Mutations in a nanobody directed at a Thioalkalivibrio universal stress protein

Target, universal stress protein from Thioalkalivibrio: MAAYQRILVCLDLDPHCGQTLSRAARLAQACGARLEAIHVVEHHAPMDLDYGLGGLPGIELDLPALLKVARERLDGLMREAGLEETPREVLAGMAHLEIPRLAEERDVDLIVMGAHARRGLERLLGSTTRAVLNHAPCDVLAVRLEKQPQP

Starting nanobody, numbered sequentially along the chain: QVQLQESGGGLVQAGGSLRLSCAASGQTDDIYLMGWFRQAPGKEREFVALIIWNIGYTYYADSVQGRFTISRDNAETTVYLQMNSLKPEDTAVYYCAALVRDPYRPGSYDAYWGQGTQVTVSS

Computed backbone of the complex, before any changes:
Amino acid sequence: MAAYQRILVCLDLDPHCGQTLSRAARLAQACGARLEAIHVVEHHAPMDLDYGLGGLPGIELDLPALLKVARERLDGLMREAGLEETPREVLAGMAHLEIPRLAEERDVDLIVMGAHARRGLERLLGSTTRAVLNHAPCDVLAVRLEKQPQP
Amino acid sequence: QVQLQESGGGLVQAGGSLRLSCAASGQTDDIYLMGWFRQAPGKEREFVALIIWNIGYTYYADSVQGRFTISRDNAETTVYLQMNSLKPEDTAVYYCAALVRDPYRPGSYDAYWGQGTQVTVSS
Repeated sequence: MAAYQRILVCLDLDPHCGQTLSRAARLAQACGARLEAIHVVEHHAPMDLDYGLGGLPGIELDLPALLKVARERLDGLMREAGLEETPREVLAGMAHLEIPRLAEERDVDLIVMGAHARRGLERLLGSTTRAVLNHAPCDVLAVRLEKQPQP
Repeated sequence: QVQLQESGGGLVQAGGSLRLSCAASGQTDDIYLMGWFRQAPGKEREFVALIIWNIGYTYYADSVQGRFTISRDNAETTVYLQMNSLKPEDTAVYYCAALVRDPYRPGSYDAYWGQGTQVTVSS
């Protein structure tokens, strides 16, 4: 099997995404691959987001502030994982569009993303993961996440 | 499909405090944000506060900034609204809301609302 050379790990910044990062990092080390981490802030035009709450006016999210908070979370996660020197980036957009686009632009040969565990026996891929699988220019690894908080 | 249940409303004197809770159940892994809105009699429903779930970014209406604090409990998928220094004009039905990613249509969101809880602030 050909080894991966460039791995893109996509992190939701939820409490469990450290598991996704750890899996990607271990695989990158095993393959001798370059690793990059990203988070996509899903901030569409304010009209689109505001209308999702019944179209009520007066909600104007501050995209620069959102990006700053997300960057601080991503930097903290990378530092805690011992990956402070690993390239990382926060993007704004729709995750299902930005992830395949970036993978193509950067010649990524593996996308790694989390699949949140559901209670019970039935597990379904979320719409973002399915869209990435359908449009990715490369292999996709979905990491099964545990719901319980990690210390 | 997400269900929202508010609690914590009641009658309080001006200057007092209340804490509202909203518990989310169902397919809560897809929640993008949760928030609070309110509607006084004869007025339009207005925004109060929101929190973007995963990153914890909070945003408040000017009228409550510095008096109200929104927070979350990830383990129970519950959002709180701590309301301090309450004024009679804060009297309203308070509604919990959630914006949830559509499990079938990427980039699409659905809004869910609780039933509302009454907050009455007496002079």

All structures and binding outcomes described here are computed predictions, not measurements.

1. The complex bearing Gln27Phe+Tyr109Asp is likely far looser than that of the parent sequence, here the starting nanobody. In CDR3, Tyr109 hydrogen-bonds to target Glu42, whereas Asp109 bonds to target His44, and the binder shifts. Phe27 loses the glutamine's faint contact with target Arg118. An acid near Glu42 may be unfavorable, but the effects of the mutations cannot be separated. Neither is kept.

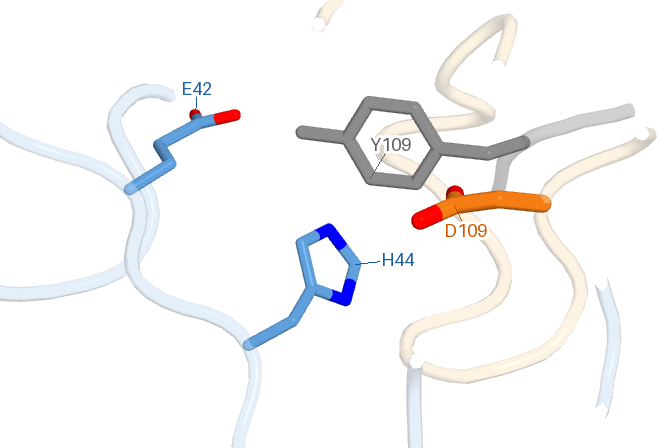
Tyr109Asp beside target Glu42 and His44, with the old side chain gray, the new one orange and target residues blue. In every panel, a dashed line is a polar contact in that particular model; some don't hold up in repeat predictions, and the text doesn't count them.

2. The Gly107Arg variant seems to bind less strongly than the parent sequence in the prediction. This CDR3 glycine only grazes target His44 and His96, while arginine forms a salt bridge with target Asp48 and lies against Met94. However, binder Leu50 and Ile52 lose their respective contacts with target Leu61 and Leu66, suggesting that the ion pair does not repay the lost hydrophobic packing.

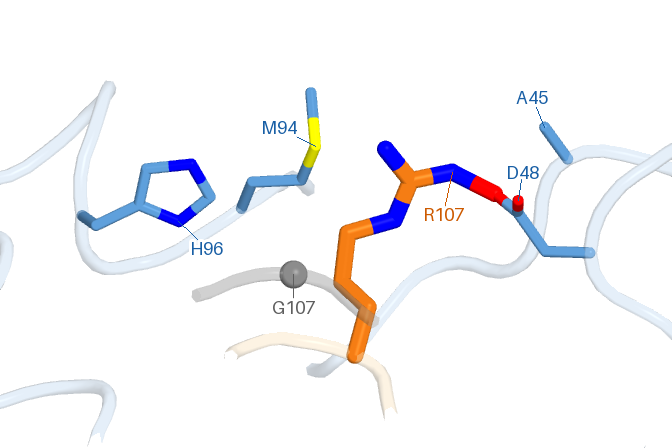
Gly107Arg with target Ala45, Asp48, Met94 and His96.

3. With Ile55Arg, predicted affinity falls sharply. Ile55, in CDR2, sits among target Leu13 and the helical residues Leu66, Val69 and Ala70. The arginine variant cannot be placed reliably on the target, so its contacts are unknown. A long, charged side chain is presumably ill suited to such nonpolar surroundings.

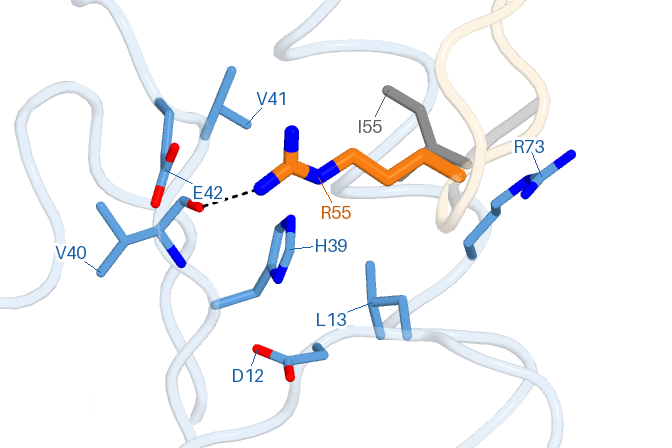
Ile55Arg with target Asp12, Leu13, His39 to Glu42, and Arg73.

4. The modelled complex with Tyr57Glu is much looser than that of the parent sequence. The CDR2 tyrosine spreads across target Ala65, Leu66 and Val69, of which glutamate keeps only Leu66. New contacts elsewhere, including a hydrogen bond from binder Tyr59 to the backbone of target Asp62, apparently cannot make up for uncovering this helix face.

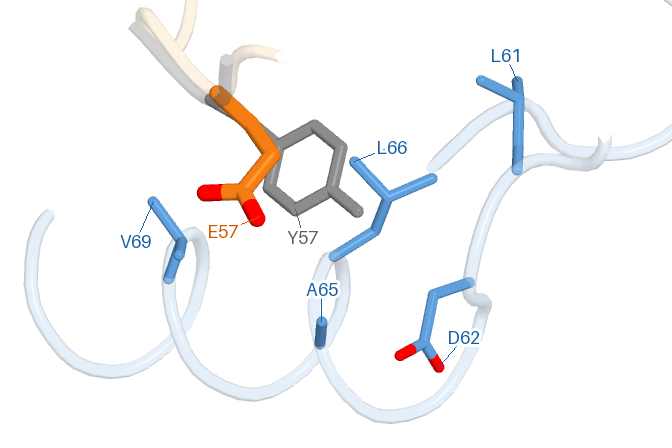
Tyr57Glu with target Leu61, Asp62, Ala65, Leu66 and Val69.

5. The Tyr57Lys variant is expected to bind less strongly than the parent sequence. Lysine likewise retains only target Leu66, and binder Leu50 and Ile52 lose their packing. The penalty is smaller than with glutamate, perhaps because lysine has a longer hydrocarbon stem, or because a positive charge is better tolerated near target Asp62.

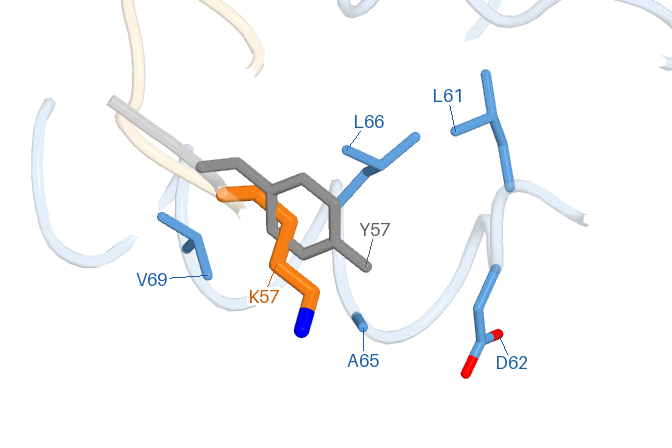
Tyr57Lys with target Leu61, Asp62, Ala65, Leu66 and Val69.

6. With Tyr32Lys, predicted affinity stays about the same. The CDR1 lysine preserves the tyrosine's hydrogen bond to the backbone of target Glu42 and adds a salt bridge to target Asp48. The cost of stripping water from the charges may cancel their attraction. The parent sequence is retained.

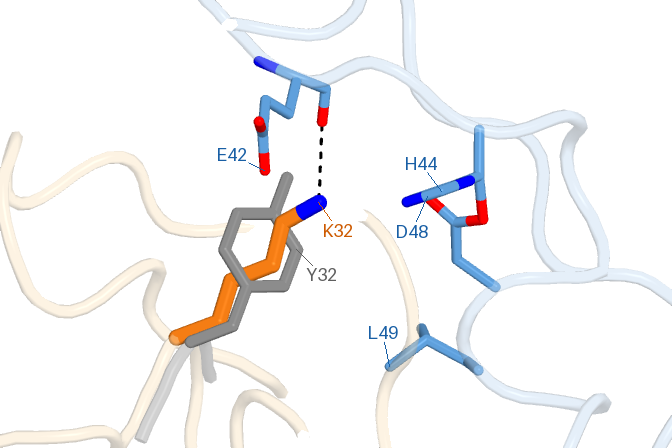
Tyr32Lys with target Glu42, His44, Asp48 and Leu49.

7. The complex bearing Tyr57Ser is predicted to be looser than that of the parent sequence. Where tyrosine covers target Ala65, Leu66 and Val69, serine scarcely reaches Leu66 and Val69. Since serine is neutral, losing the ring's surface appears costly even when no charge is introduced.

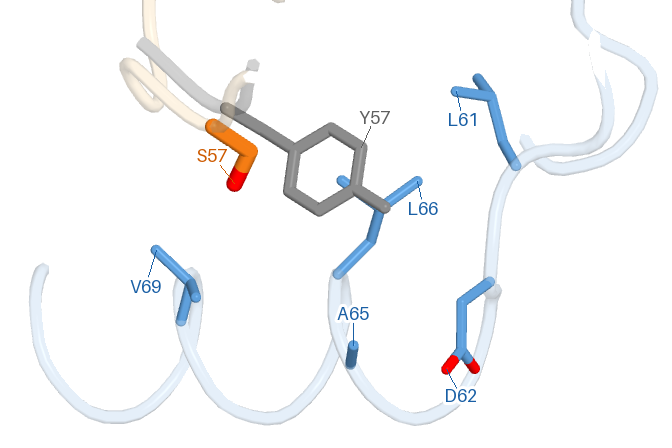
Tyr57Ser with target Leu61, Asp62, Ala65, Leu66 and Val69.

8. The Ala97Val variant seems, as modelled, to bind about as strongly as the parent sequence. Neither side chain, at the base of CDR3, makes a persistent contact with the target, so the added methyl groups probably have nothing to contribute to the interface. Alanine stays.

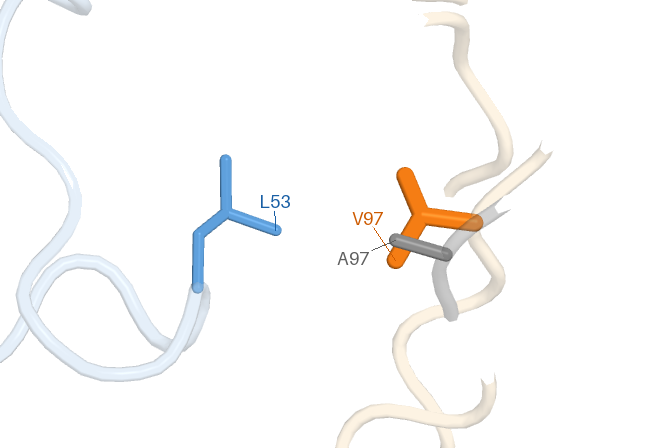
Ala97Val with target Leu53.

9. With Asn54Ser+Pro106Ser, affinity is expected to decrease. In CDR2, Ser54 keeps a backbone hydrogen bond to target Arg73 and touches Leu13, but gives up the asparagine's bond to the backbone of target Asp12 and its contact with Asp14. In CDR3, Pro106 rests against target His96, Ser127 and Ala131; serine adds a hydrogen bond to His96 but loses Ala131. Either exchange could account for the decline.

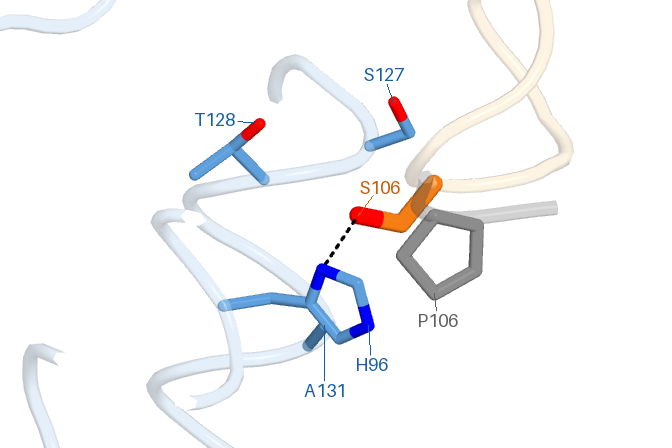
Pro106Ser with target His96, Ser127, Thr128 and Ala131.

10. The computed complex with Pro103Ser+Pro106Lys is looser than that of the parent sequence. Ser103 retains the backbone hydrogen bond to target Arg130. Lys106 stays against target His96 and Ala131 and bonds to His135, but leaves Ser127, which also trades its bond with binder Asp102 for one with Asp30. Removing both prolines may make CDR3 more flexible and costlier to order, though neither mutation is tested alone.

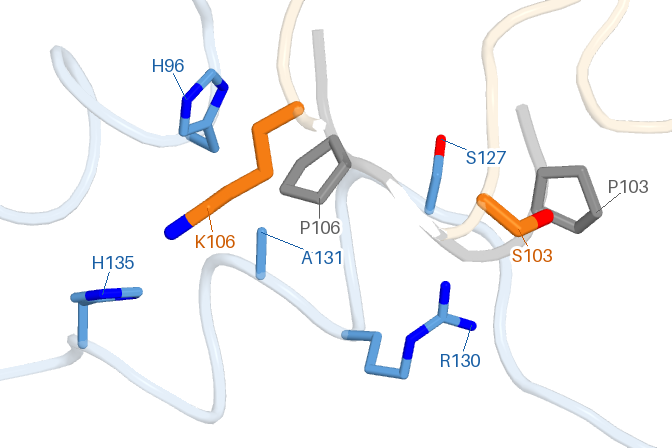
Pro103Ser+Pro106Lys with target His96, Ser127, Arg130, Ala131 and His135.

11. With Leu99Thr, predicted affinity is essentially unchanged. The smaller, more polar threonine still meets target Leu49, as the CDR3 leucine does, and binder Asn54 gains a contact with target Leu13. The full bulk of leucine seems unnecessary here, but the mutation is not adopted.

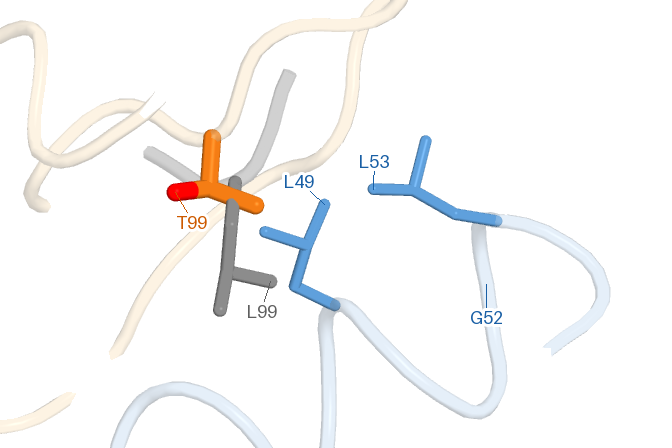
Leu99Thr with target Leu49, Gly52 and Leu53.

12. The complex bearing Tyr57Trp+Asp102Gln is predicted to be far looser than that of the parent sequence. Tryptophan covers the same target helix residues as tyrosine and also reaches Asp62, while Gln102 preserves the CDR3 backbone bond to target Ser127. The contacts do not explain the loss, and it cannot be assigned to either mutation.

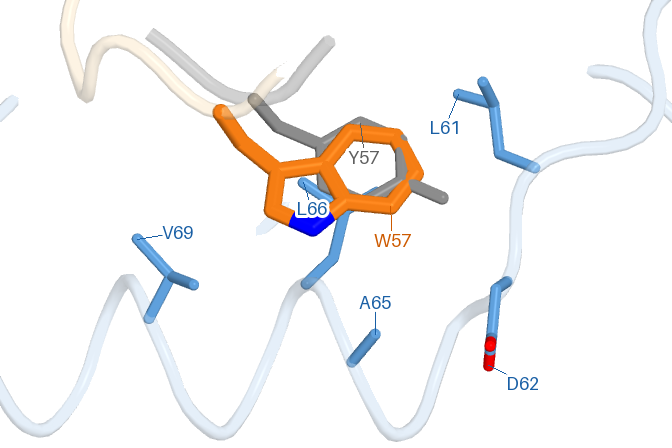
Tyr57Trp with target Leu61, Asp62, Ala65, Leu66 and Val69.

13. The Leu99Met variant is expected to bind about as strongly as the parent sequence, which is retained. Flexible methionine lies against target Leu49 just as leucine and threonine do, suggesting that this contact makes few demands on side-chain shape.

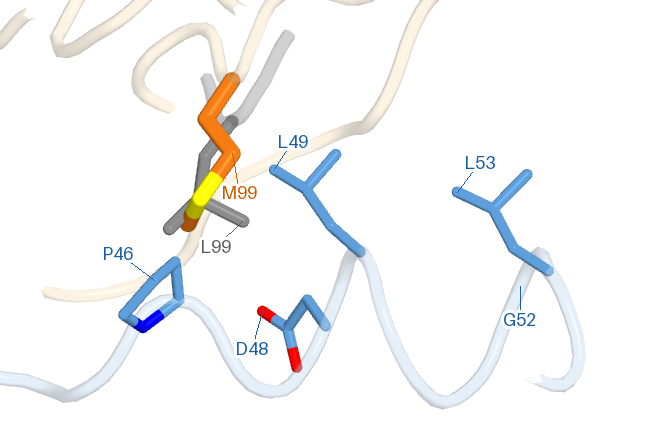
Leu99Met with target Pro46, Asp48, Leu49, Gly52 and Leu53.

14. With Tyr57Asn, computed affinity decreases. Asparagine reaches target Leu66 and Val69 but not Ala65, and binder Leu50, Ile52 and Ile55 all lose hydrophobic contact. A small polar amide seems a poor substitute for a ring that may also support the packing of its CDR2 neighbors.

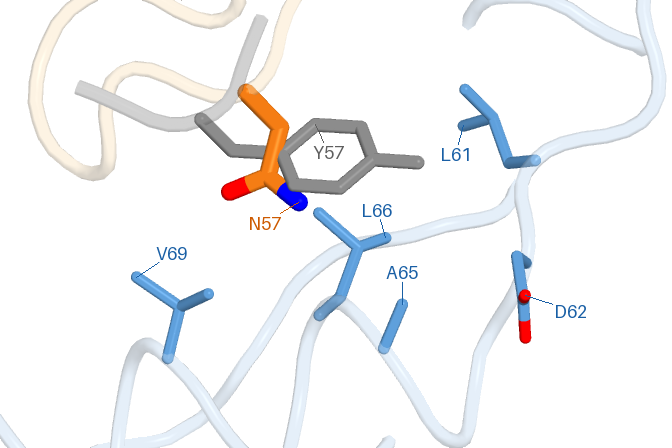
Tyr57Asn with target Leu61, Asp62, Ala65, Leu66 and Val69.

15. The modelled complex with Asp29Thr+Tyr57Asp is much looser than that of the parent sequence. In CDR1, Thr29 exchanges a salt bridge to target Lys147 for contact with His116. Asp57 holds only Leu66 of the target helix, and binder Asn54 loses its backbone bond to target Arg73. The resemblance to Tyr57Glu suggests that an acid is especially unsuitable at 57, although the lost salt bridge may contribute.

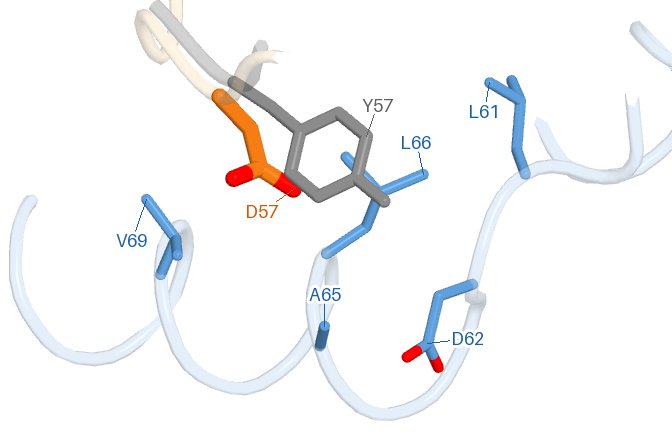
Tyr57Asp with target Leu61, Asp62, Ala65, Leu66 and Val69.

16. The Ile55Phe variant is predicted to bind less strongly than the parent sequence. Phenylalanine keeps the contacts with target Leu13, Leu66, Val69 and Ala70, and adds a backbone hydrogen bond to Arg73. The contacts alone give no reason for the decline; the site may fit a branched aliphatic group better than a larger, flat ring.

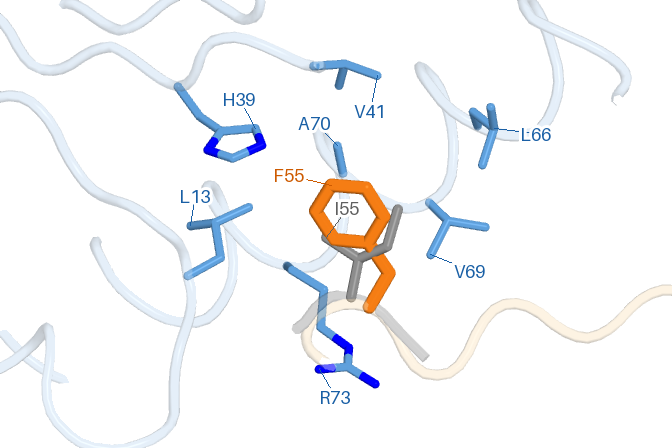
Ile55Phe with target Leu13, His39, Val41, Leu66, Val69, Ala70 and Arg73.

17. With Tyr59Gly, affinity is expected to increase. The CDR2 tyrosine only brushes target Ile59 and Glu60, and glycine makes no lasting contact. Elsewhere, binder Tyr57 gains a hydrogen bond to the backbone of target Asp62, binder Asn54 meets target Leu13, and binder Arg72 no longer lies close to the like charge of target Arg73. Removing a little-used ring may let CDR2 settle more favorably. This variant becomes the parent sequence.

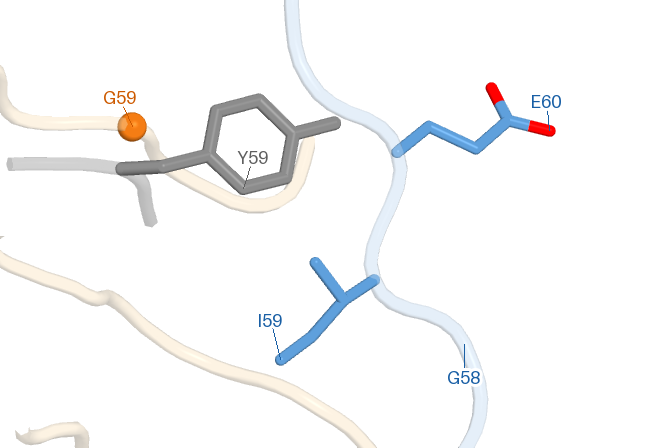
Binder Tyr59Gly with target Gly58, Ile59 and Glu60.

18. The complex bearing Ile52Phe+Ser108Asn is predicted to be tighter than that of the new parent sequence. In CDR2, Phe52 keeps the isoleucine's contacts with target Leu61 and Leu66 and extends to Pro46. In CDR3, Asn108 grazes target Asp48, where serine has no stable partner. Binder Tyr32, Leu33 and Ile55 gain contacts with target Ala45, Pro46 and Val41, respectively, while binder Leu50, Asn54 and Ile55 lose those with target Leu61, Asp12 and Leu13. Fuller packing by the ring is a plausible cause, but no variant isolates it. Both mutations are kept.

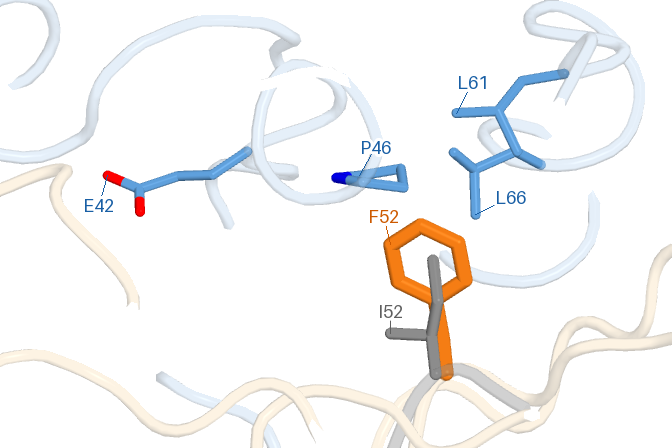
Ile52Phe with target Glu42, Pro46, Leu61 and Leu66.

The best design overall carries Ile52Phe+Tyr59Gly+Ser108Asn. Its interface is modelled with confidence, and it is predicted to bind far more strongly than the starting nanobody.

Final sequence: QVQLQESGGGLVQAGGSLRLSCAASGQTDDIYLMGWFRQAPGKEREFVALIFWNIGYTGYADSVQGRFTISRDNAETTVYLQMNSLKPEDTAVYYCAALVRDPYRPGNYDAYWGQGTQVTVSS

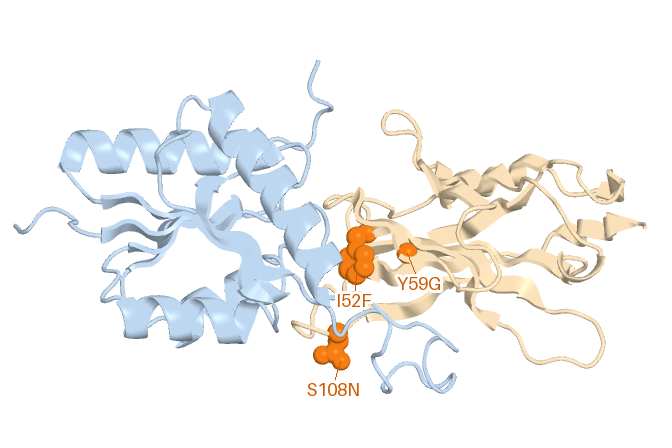
The final complex, with the target pale blue, the binder pale orange and side chains that differ from the start as orange spheres.

The predictions favor a binder that covers the target's nonpolar surface with a closely fitted CDR2: isoleucine at 55 against target Leu66, Val69 and Ala70, and tyrosine at 57 across the same helix. They also favor glycine at 59 and, in company with Asn108, phenylalanine at 52 reaching target Pro46. Around this core, the binder's framework aromatics Phe37, Phe47 and Trp113 cover the target loop bearing Leu56 and Ile59, and binder Pro106 rests on target His96, Ser127 and Ala131. Polar links join binder Tyr32 and Tyr109 to target Glu42, binder Asp30 to target Arg118, and the backbones of binder Asn54 and Asp102 to target Arg73 and Ser127, although their individual worth is not established.

The predictions disfavor charged or small polar residues at 57, acids above all, as well as arginine or phenylalanine at 55 and the tested pairs that replace Pro106, Tyr109, or Tyr57 together with Asp102. Positions 32, 97 and 99 tolerate the substitutions tried, and new salt bridges to target Asp48 bring no predicted gain.